Biochemist: The target is the ATP-dependent Clp protease proteolytic subunit from the Patescibacteria group.

Target sequence: MEEQWYTITGGIDINTAHNLITYVNGQIYGSNIKKLKIILSSNGGDVDSAIRIYSYLKALSIEIETIAISQIDSAANIIYTAGSKRIAIKGCRFFLHEGTFTNGSQTATLHVHEEALAIFKELMKKHVGILSKEIGKKEEEIGKLLQESTILTAEKAKELGLVHEILEKLPLTKQTS

Starting binder: GQNMSLKELIKYLADKTLKGEKVSKKYFKKVIEAFFEAYAVDIEYLRKKLSDEEFEVVKEILQ

Structural biologist: All structures and binding effects here are computed predictions, not measurements.

Biochemist: Take arginine in place of Tyr45, in the binder's third helix. The tyrosine lies against target Gln147 and Glu148, hydrogen-bonding to the Gln147 backbone. Is this variant predicted to lose affinity?

Structural biologist: No, predicted affinity is preserved, and the starting design remains the running best. Arginine forms a salt bridge with Glu148 but loses the hydrogen bond and approaches positively charged target Lys144, so the effects may cancel.

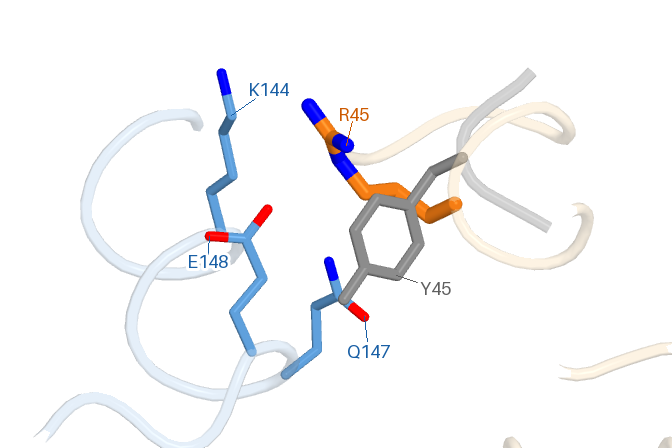
Arginine in place of binder Tyr45 near target Lys144, Gln147 and Glu148, with old side chains gray, new ones orange and target residues blue throughout the close-ups. Only one of the repeated predictions is pictured each time, with dashes for its possible hydrogen bonds; a bond that most other predictions lack is treated as absent in the text.

Biochemist: Next come methionine in place of Asn3, lysine in place of Tyr12 and histidine in place of Phe35. Asn3 grazes a target loop, Tyr12 has no consistent contact, and Phe35 meets target Gln147. Is modelled binding tighter?

Structural biologist: No, it is predicted to be far weaker. The variant has no reliable placement on the target, so I cannot single out a cause.

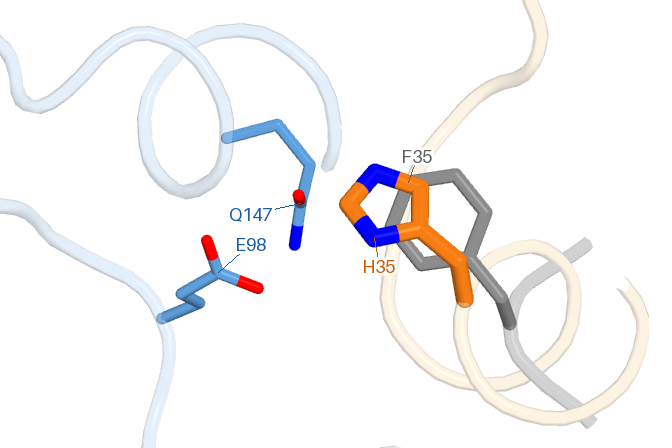
Histidine in place of binder Phe35, overlaid on the earlier design's pose, near target Glu98 and Gln147.

Biochemist: Lys7, in the binder's first helix, forms a salt bridge with target Glu98 and a hydrogen bond to the Gln147 backbone. With glutamine in place of Lys7, predicted binding is about equal: true or false?

Structural biologist: False; the variant is predicted to bind worse. Glutamine hydrogen-bonds to both residues but cannot pair charges with Glu98. That probably matters, even though binder Lys48 gains a salt bridge with target Glu148.

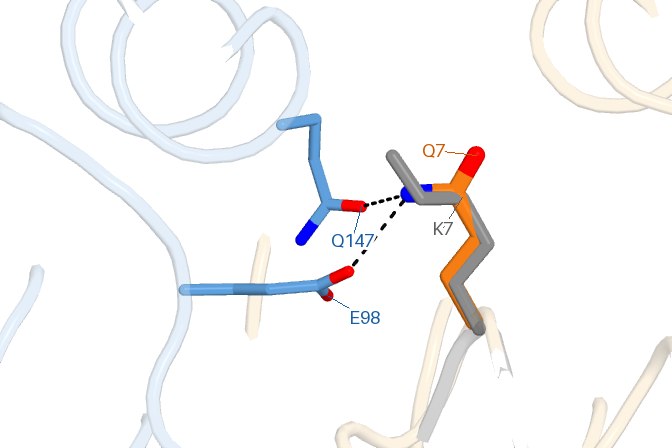
Glutamine in place of binder Lys7, with target Glu98 and Gln147.

Biochemist: Ala38, in the binder's second helix, rests on target Met124. Does methionine in place of Ala38 cost predicted affinity?

Structural biologist: Yes, computed affinity falls. Methionine reaches target Phe120 and Lys121 as well, but neighboring binder Tyr39 loses its packing with target Met124 and Val128 and exchanges its hydrogen bond to the Gly99 backbone for one to Glu98. The added bulk seems to unseat the tyrosine.

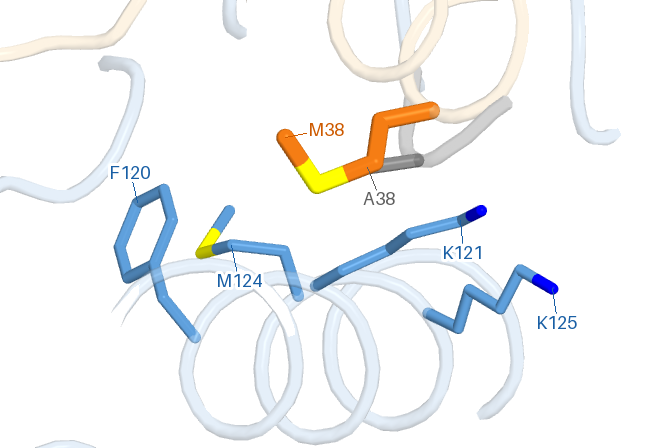
Methionine in place of binder Ala38, with target Phe120, Lys121, Met124 and Lys125.

Biochemist: Tyr27, in the same helix, spans target Leu110, His113, Glu114 and Leu117. Should leucine in place of Tyr27 bind more tightly than the running best?

Structural biologist: No, predicted binding is essentially unchanged. Leucine trades those partners for target Val112, suggesting that this region accommodates more than one packing arrangement.

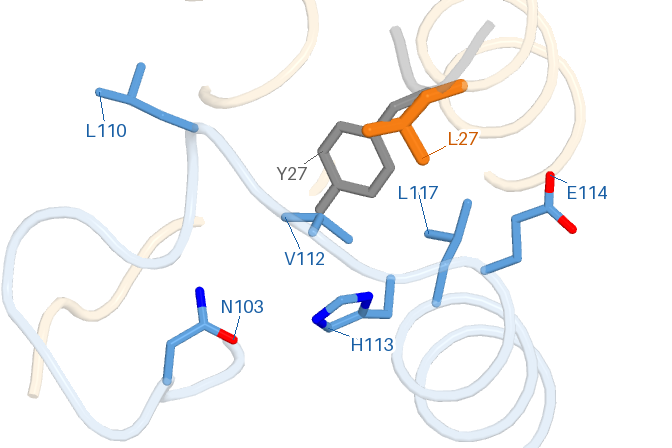
Leucine in place of binder Tyr27, with target Leu110, Val112, His113, Glu114 and Leu117.

Biochemist: Gln2, in the binder's opening loop, hydrogen-bonds to target Asn103, backbone to backbone. My claim is that phenylalanine in place of Gln2 gives about equal predicted binding. True or false?

Structural biologist: True, about equal in the prediction. The bond survives, presumably because it needs no particular side chain, and the ring finds no new partner.

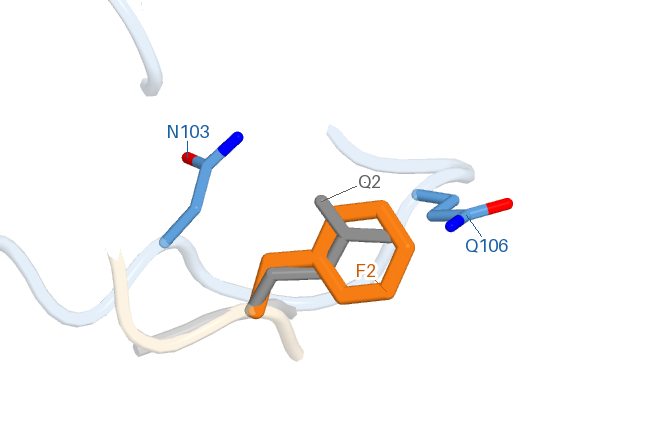
Phenylalanine in place of binder Gln2, with target Asn103 and Gln106.

Biochemist: Leu6, in the binder's first helix, nestles against target Phe101 and Phe120. Is affinity expected to drop with phenylalanine in place of Leu6?

Structural biologist: No, modelled affinity holds. The ring keeps Phe120 and exchanges Phe101 for target Leu117, Lys121 and Met124. Either hydrophobic side chain apparently suits this largely nonpolar patch.

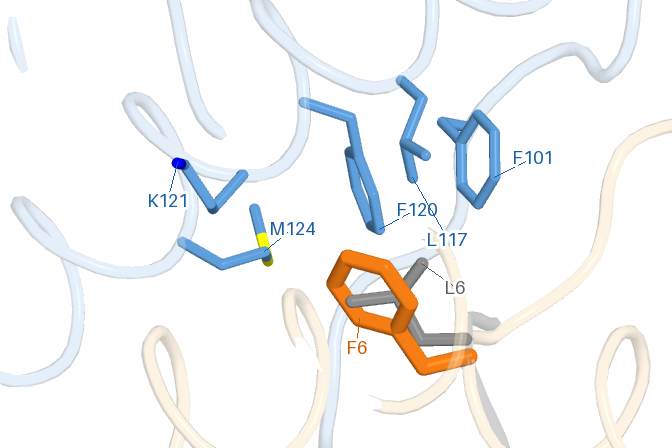
Phenylalanine in place of binder Leu6, with target Phe101, Leu117, Phe120, Lys121 and Met124.

Biochemist: Now threonine in place of Lys16 and glutamine in place of Val41. Lys16 has no persistent target contact, and Val41, in a binder loop, only brushes target Lys144. Is predicted binding tighter?

Structural biologist: No, it is computed to be much the same. Threonine also stays clear of the target. Glutamine hydrogen-bonds to the target's Glu140 backbone, perhaps gaining little over bonding to water.

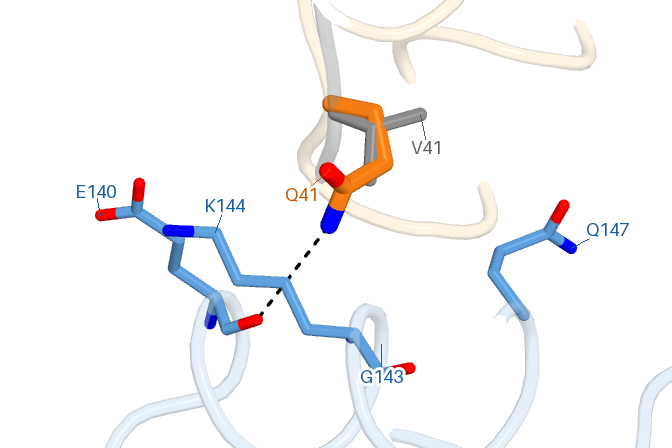
Glutamine in place of binder Val41, with target Glu140, Gly143, Lys144 and Gln147.

Biochemist: Return to the backbone bond with target Asn103. Alanine in place of Gln2 matches the running best in predicted binding: true or false?

Structural biologist: True, they are modelled as about equal. Alanine only skims target Phe101, Thr102 and Asn103, and the bond is gone, so that bond appears dispensable.

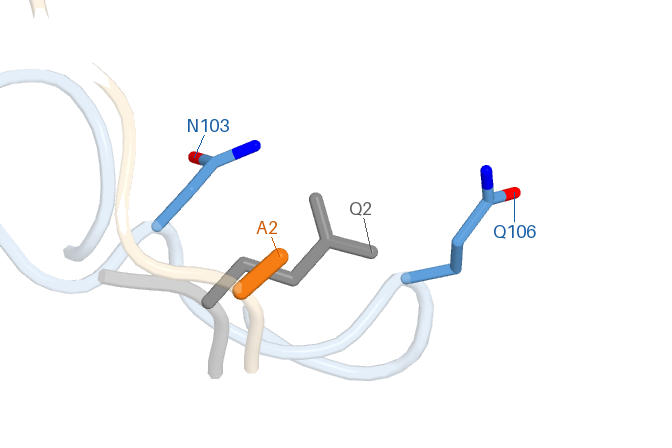
Alanine in place of binder Gln2, with target Asn103 and Gln106.

Biochemist: Consider valine in place of Ala34 with leucine in place of Glu37, both in the binder's second helix. Ala34 touches target Leu117 and Lys121; Glu37 forms salt bridges with Lys121 and Lys125. Is predicted affinity lost?

Structural biologist: Yes, the predicted loss is large. Valine keeps alanine's partners, but leucine hardly reaches the lysines, and binder Lys30 loses its salt bridge to target Glu114. The missing charge pairs are a plausible cause, though branched valine may also strain the helix.

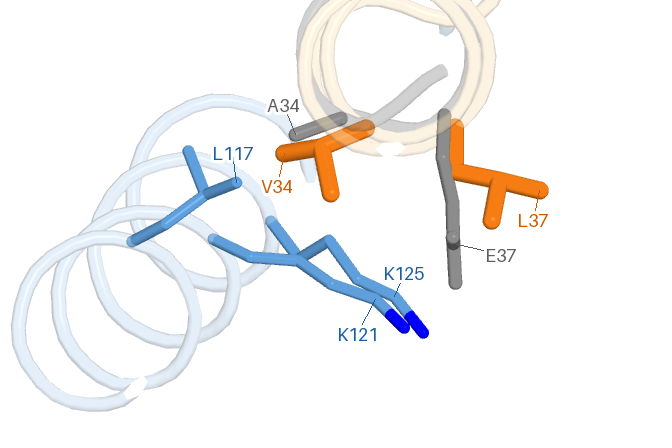
Valine in place of binder Ala34 and leucine in place of Glu37, with target Leu117, Lys121 and Lys125.

Biochemist: What about asparagine in place of Ala34 alone, beside target Leu117 and Lys121? Does it bind more tightly in the model?

Structural biologist: No, predicted binding hardly moves. Asparagine keeps Lys121 and lets go of Leu117, so alanine does not seem essential here.

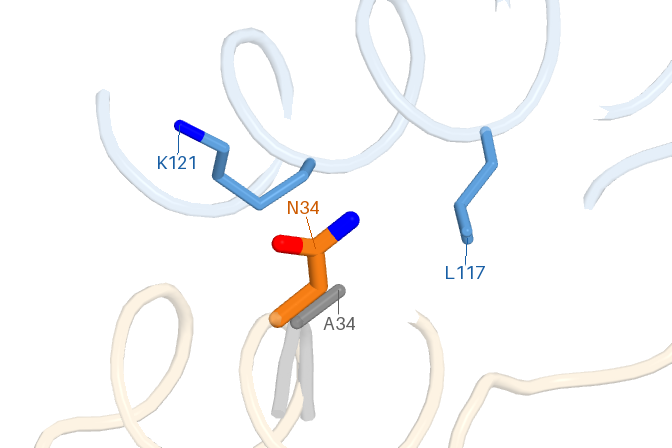
Asparagine in place of binder Ala34, with target Leu117 and Lys121.

Biochemist: Take phenylalanine in place of Glu8, glutamate in place of Ala38 and isoleucine in place of Tyr45. Glu8 has no regular partner, Ala38 touches target Met124, and Tyr45 meets Gln147 and Glu148. Predicted binding is about equal: true or false?

Structural biologist: False; it is predicted to be far worse, with no dependable bound structure. A larger, charged residue against Met124 could be unfavorable, but the substitutions cannot be separated.

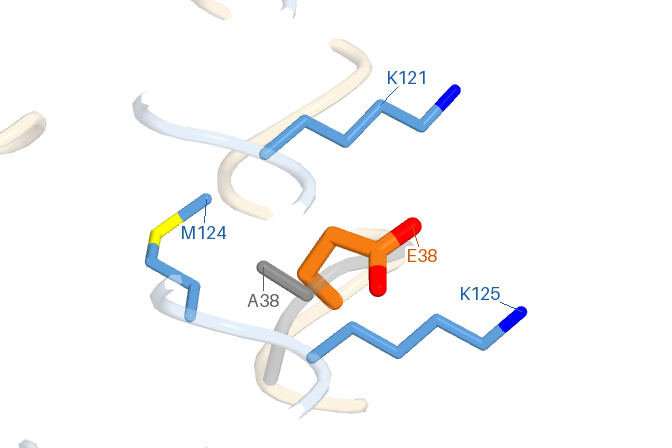
Glutamate in place of binder Ala38, with target Lys121, Met124 and Lys125.

Biochemist: Next are arginine in place of Gln2, the backbone partner of target Asn103, and proline in place of Val31, which rests on target Leu117. Does computed affinity fall?

Structural biologist: Yes, predicted affinity falls sharply, and the binder's position is uncertain. I suspect proline disrupts the second helix, since position 2 tolerates other substitutions, but neither change appears alone.

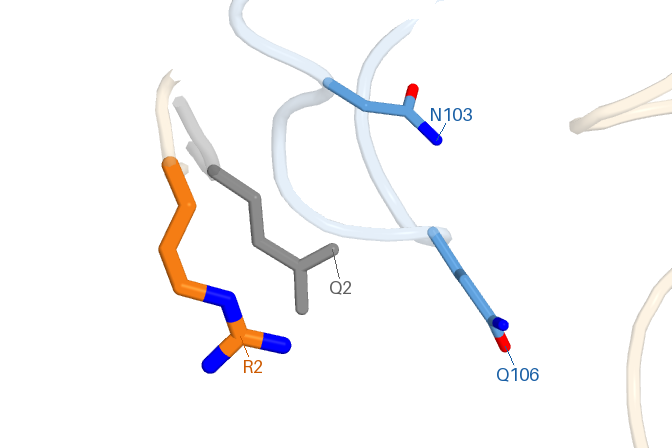
Arginine in place of binder Gln2, with target Asn103 and Gln106.

Biochemist: In the binder's opening loop, try phenylalanine in place of Met4 and threonine in place of Ser5. Met4 pairs backbones with target Phe101, and Ser5 hydrogen-bonds to Glu98. Is tighter binding predicted?

Structural biologist: No, predicted binding is weaker. Phenylalanine keeps the backbone bond and adds target Asn103. However, threonine lacks serine's hydrogen bond, binder Lys7 loses its Glu98 salt bridge, and binder Leu6 leaves target Phe120. Those losses may outweigh the new contacts around Phe101 and Glu98.

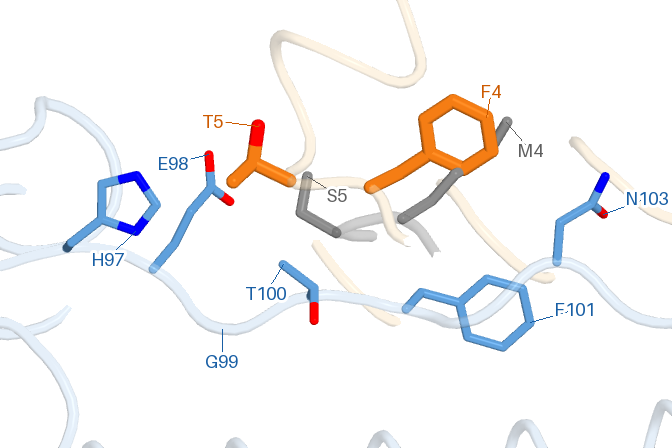
Phenylalanine in place of binder Met4 and threonine in place of Ser5, with the target stretch from His97 to Phe101, and Asn103.

Biochemist: Back to the ring covering target Leu110, His113, Glu114 and Leu117. Threonine in place of Tyr27 leaves predicted binding about equal: true or false?

Structural biologist: False; the variant is predicted to bind better and becomes the running best. Threonine scarcely contacts Glu114, while binder Ala38 gains target Lys121 and binder Tyr45 gains target Lys144. The binder may settle differently, but the contacts do not clearly explain the gain.

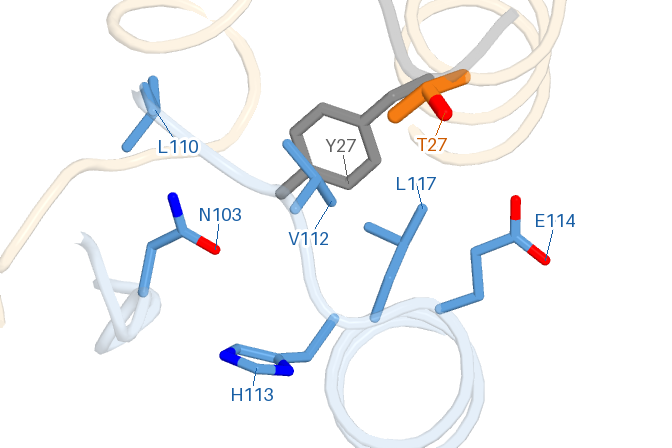
Threonine in place of binder Tyr27, with target Leu110, Val112, His113, Glu114 and Leu117.

Biochemist: Keeping Thr27, take methionine in place of Lys26, lysine in place of Glu37 and phenylalanine in place of Tyr39. Lys26 now lacks a stable partner, and Glu37 pairs with target Lys121 and Lys125. Tyr39 sits among target Glu98, Met124, Gly143, Leu146 and Gln147, hydrogen-bonding to the Gly99 backbone. Is predicted affinity lost?

Structural biologist: Yes, a great deal is lost in the prediction, and no trustworthy complex emerges. Lysine at 37 would repel the target lysines, and phenylalanine lacks tyrosine's hydrogen-bonding hydroxyl. Either could contribute.

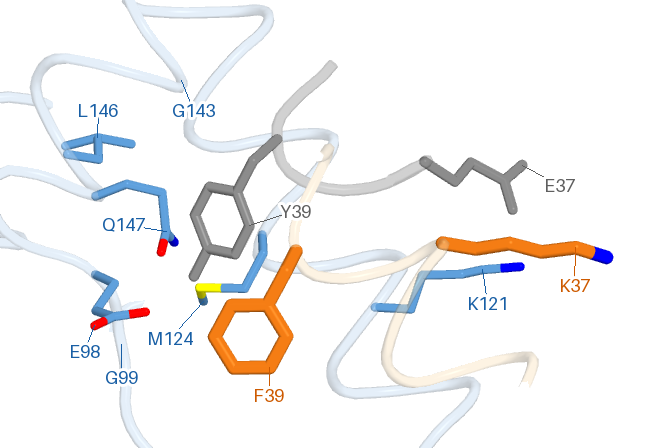
Lysine in place of binder Glu37 and phenylalanine in place of Tyr39, overlaid on the earlier design's pose, with target Glu98, Gly99, Lys121, Met124, Gly143, Leu146 and Gln147.

Biochemist: Again with Thr27, take arginine in place of Lys26, leucine in place of Lys30 and phenylalanine in place of Tyr45. Lys26 is unpaired, and Lys30 forms a salt bridge with target Glu114. Tyr45 lies on target Lys144 and Gln147 and hydrogen-bonds to Glu148. Is modelled binding tighter?

Structural biologist: Yes, it is predicted to be tighter, and all three substitutions enter the running best. Arginine takes over the Glu114 salt bridge, with leucine packing against that residue. Phenylalanine retains Lys144 and Gln147, suggesting the hydroxyl is expendable, though no substitution earns the credit alone.

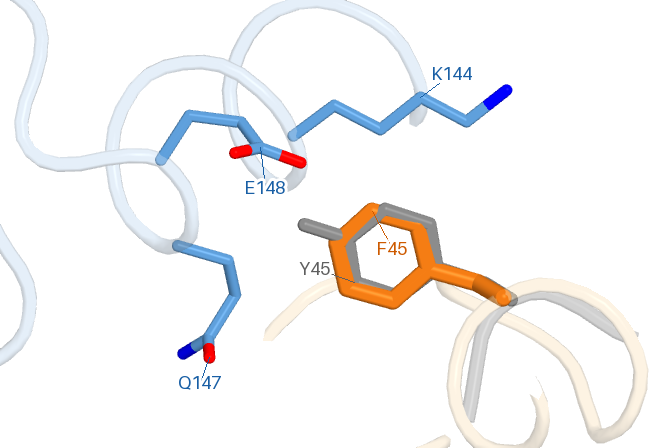
Phenylalanine in place of binder Tyr45, with target Lys144, Gln147 and Glu148.

Biochemist: Now tyrosine in place of Thr27 and lysine in place of Leu30. In the running best, Thr27 touches target Val112 and Leu30 touches Glu114. Predicted binding is about equal: true or false?

Structural biologist: False; the variant is predicted to bind better, and both substitutions stay. Tyrosine again covers target Leu110, His113, Glu114 and Leu117, while Lys30 joins Arg26 in pairing with Glu114. The restored charge pair may drive the gain, or tyrosine's value may depend on its neighbors, since threonine outperforms it in the starting design.

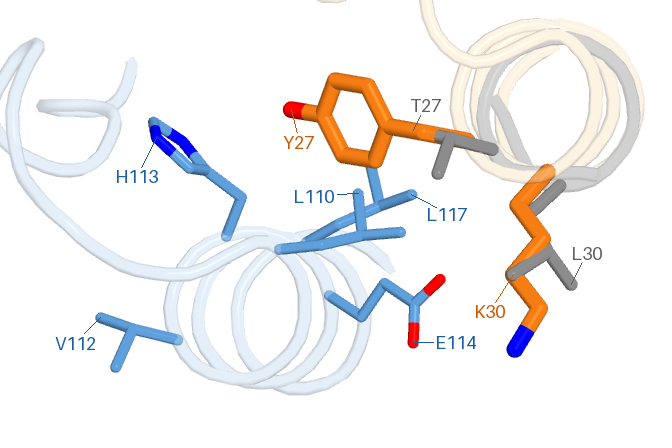
Tyrosine in place of binder Thr27 and lysine in place of Leu30, with target Leu110, Val112, His113, Glu114 and Leu117.

Biochemist: Which design is best overall?

Structural biologist: That last variant, which has a confidently modelled interface and is predicted to bind far better than the starting design. It differs from it only by arginine in place of Lys26 and phenylalanine in place of Tyr45.

Final binder: GQNMSLKELIKYLADKTLKGEKVSKRYFKKVIEAFFEAYAVDIEFLRKKLSDEEFEVVKEILQ

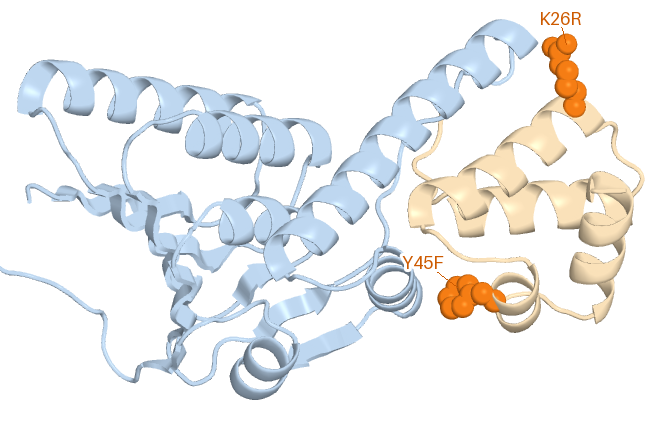
The final complex, with the target pale blue, the binder pale orange and the side chains that differ from the start as orange spheres.

Biochemist: What does this target want from a binder?

Structural biologist: The predictions favor complementary charges around a hydrophobic center. Binder Lys7, alongside Ser5, serves target Glu98; Arg26 and Lys30 pair with Glu114; and Glu37 pairs with Lys121 and Lys125. Leucine or phenylalanine at binder position 6 covers target Phe120, and Val31 meets Leu117. Small Ala38 seems to leave room for Tyr39 to pack against target Met124 and bond to the Gly99 backbone, while Phe45 lies along target Lys144, Gln147 and Glu148.

Binder position 2 is fairly permissive, and position 27 is best judged together with its neighbors. The predictions argue against neutralizing Lys7 or enlarging Ala38. Less certainly, because the substitutions come in groups, they also argue against removing Glu37's negative charge, disturbing Ser5 or Tyr39, and putting proline in the second helix.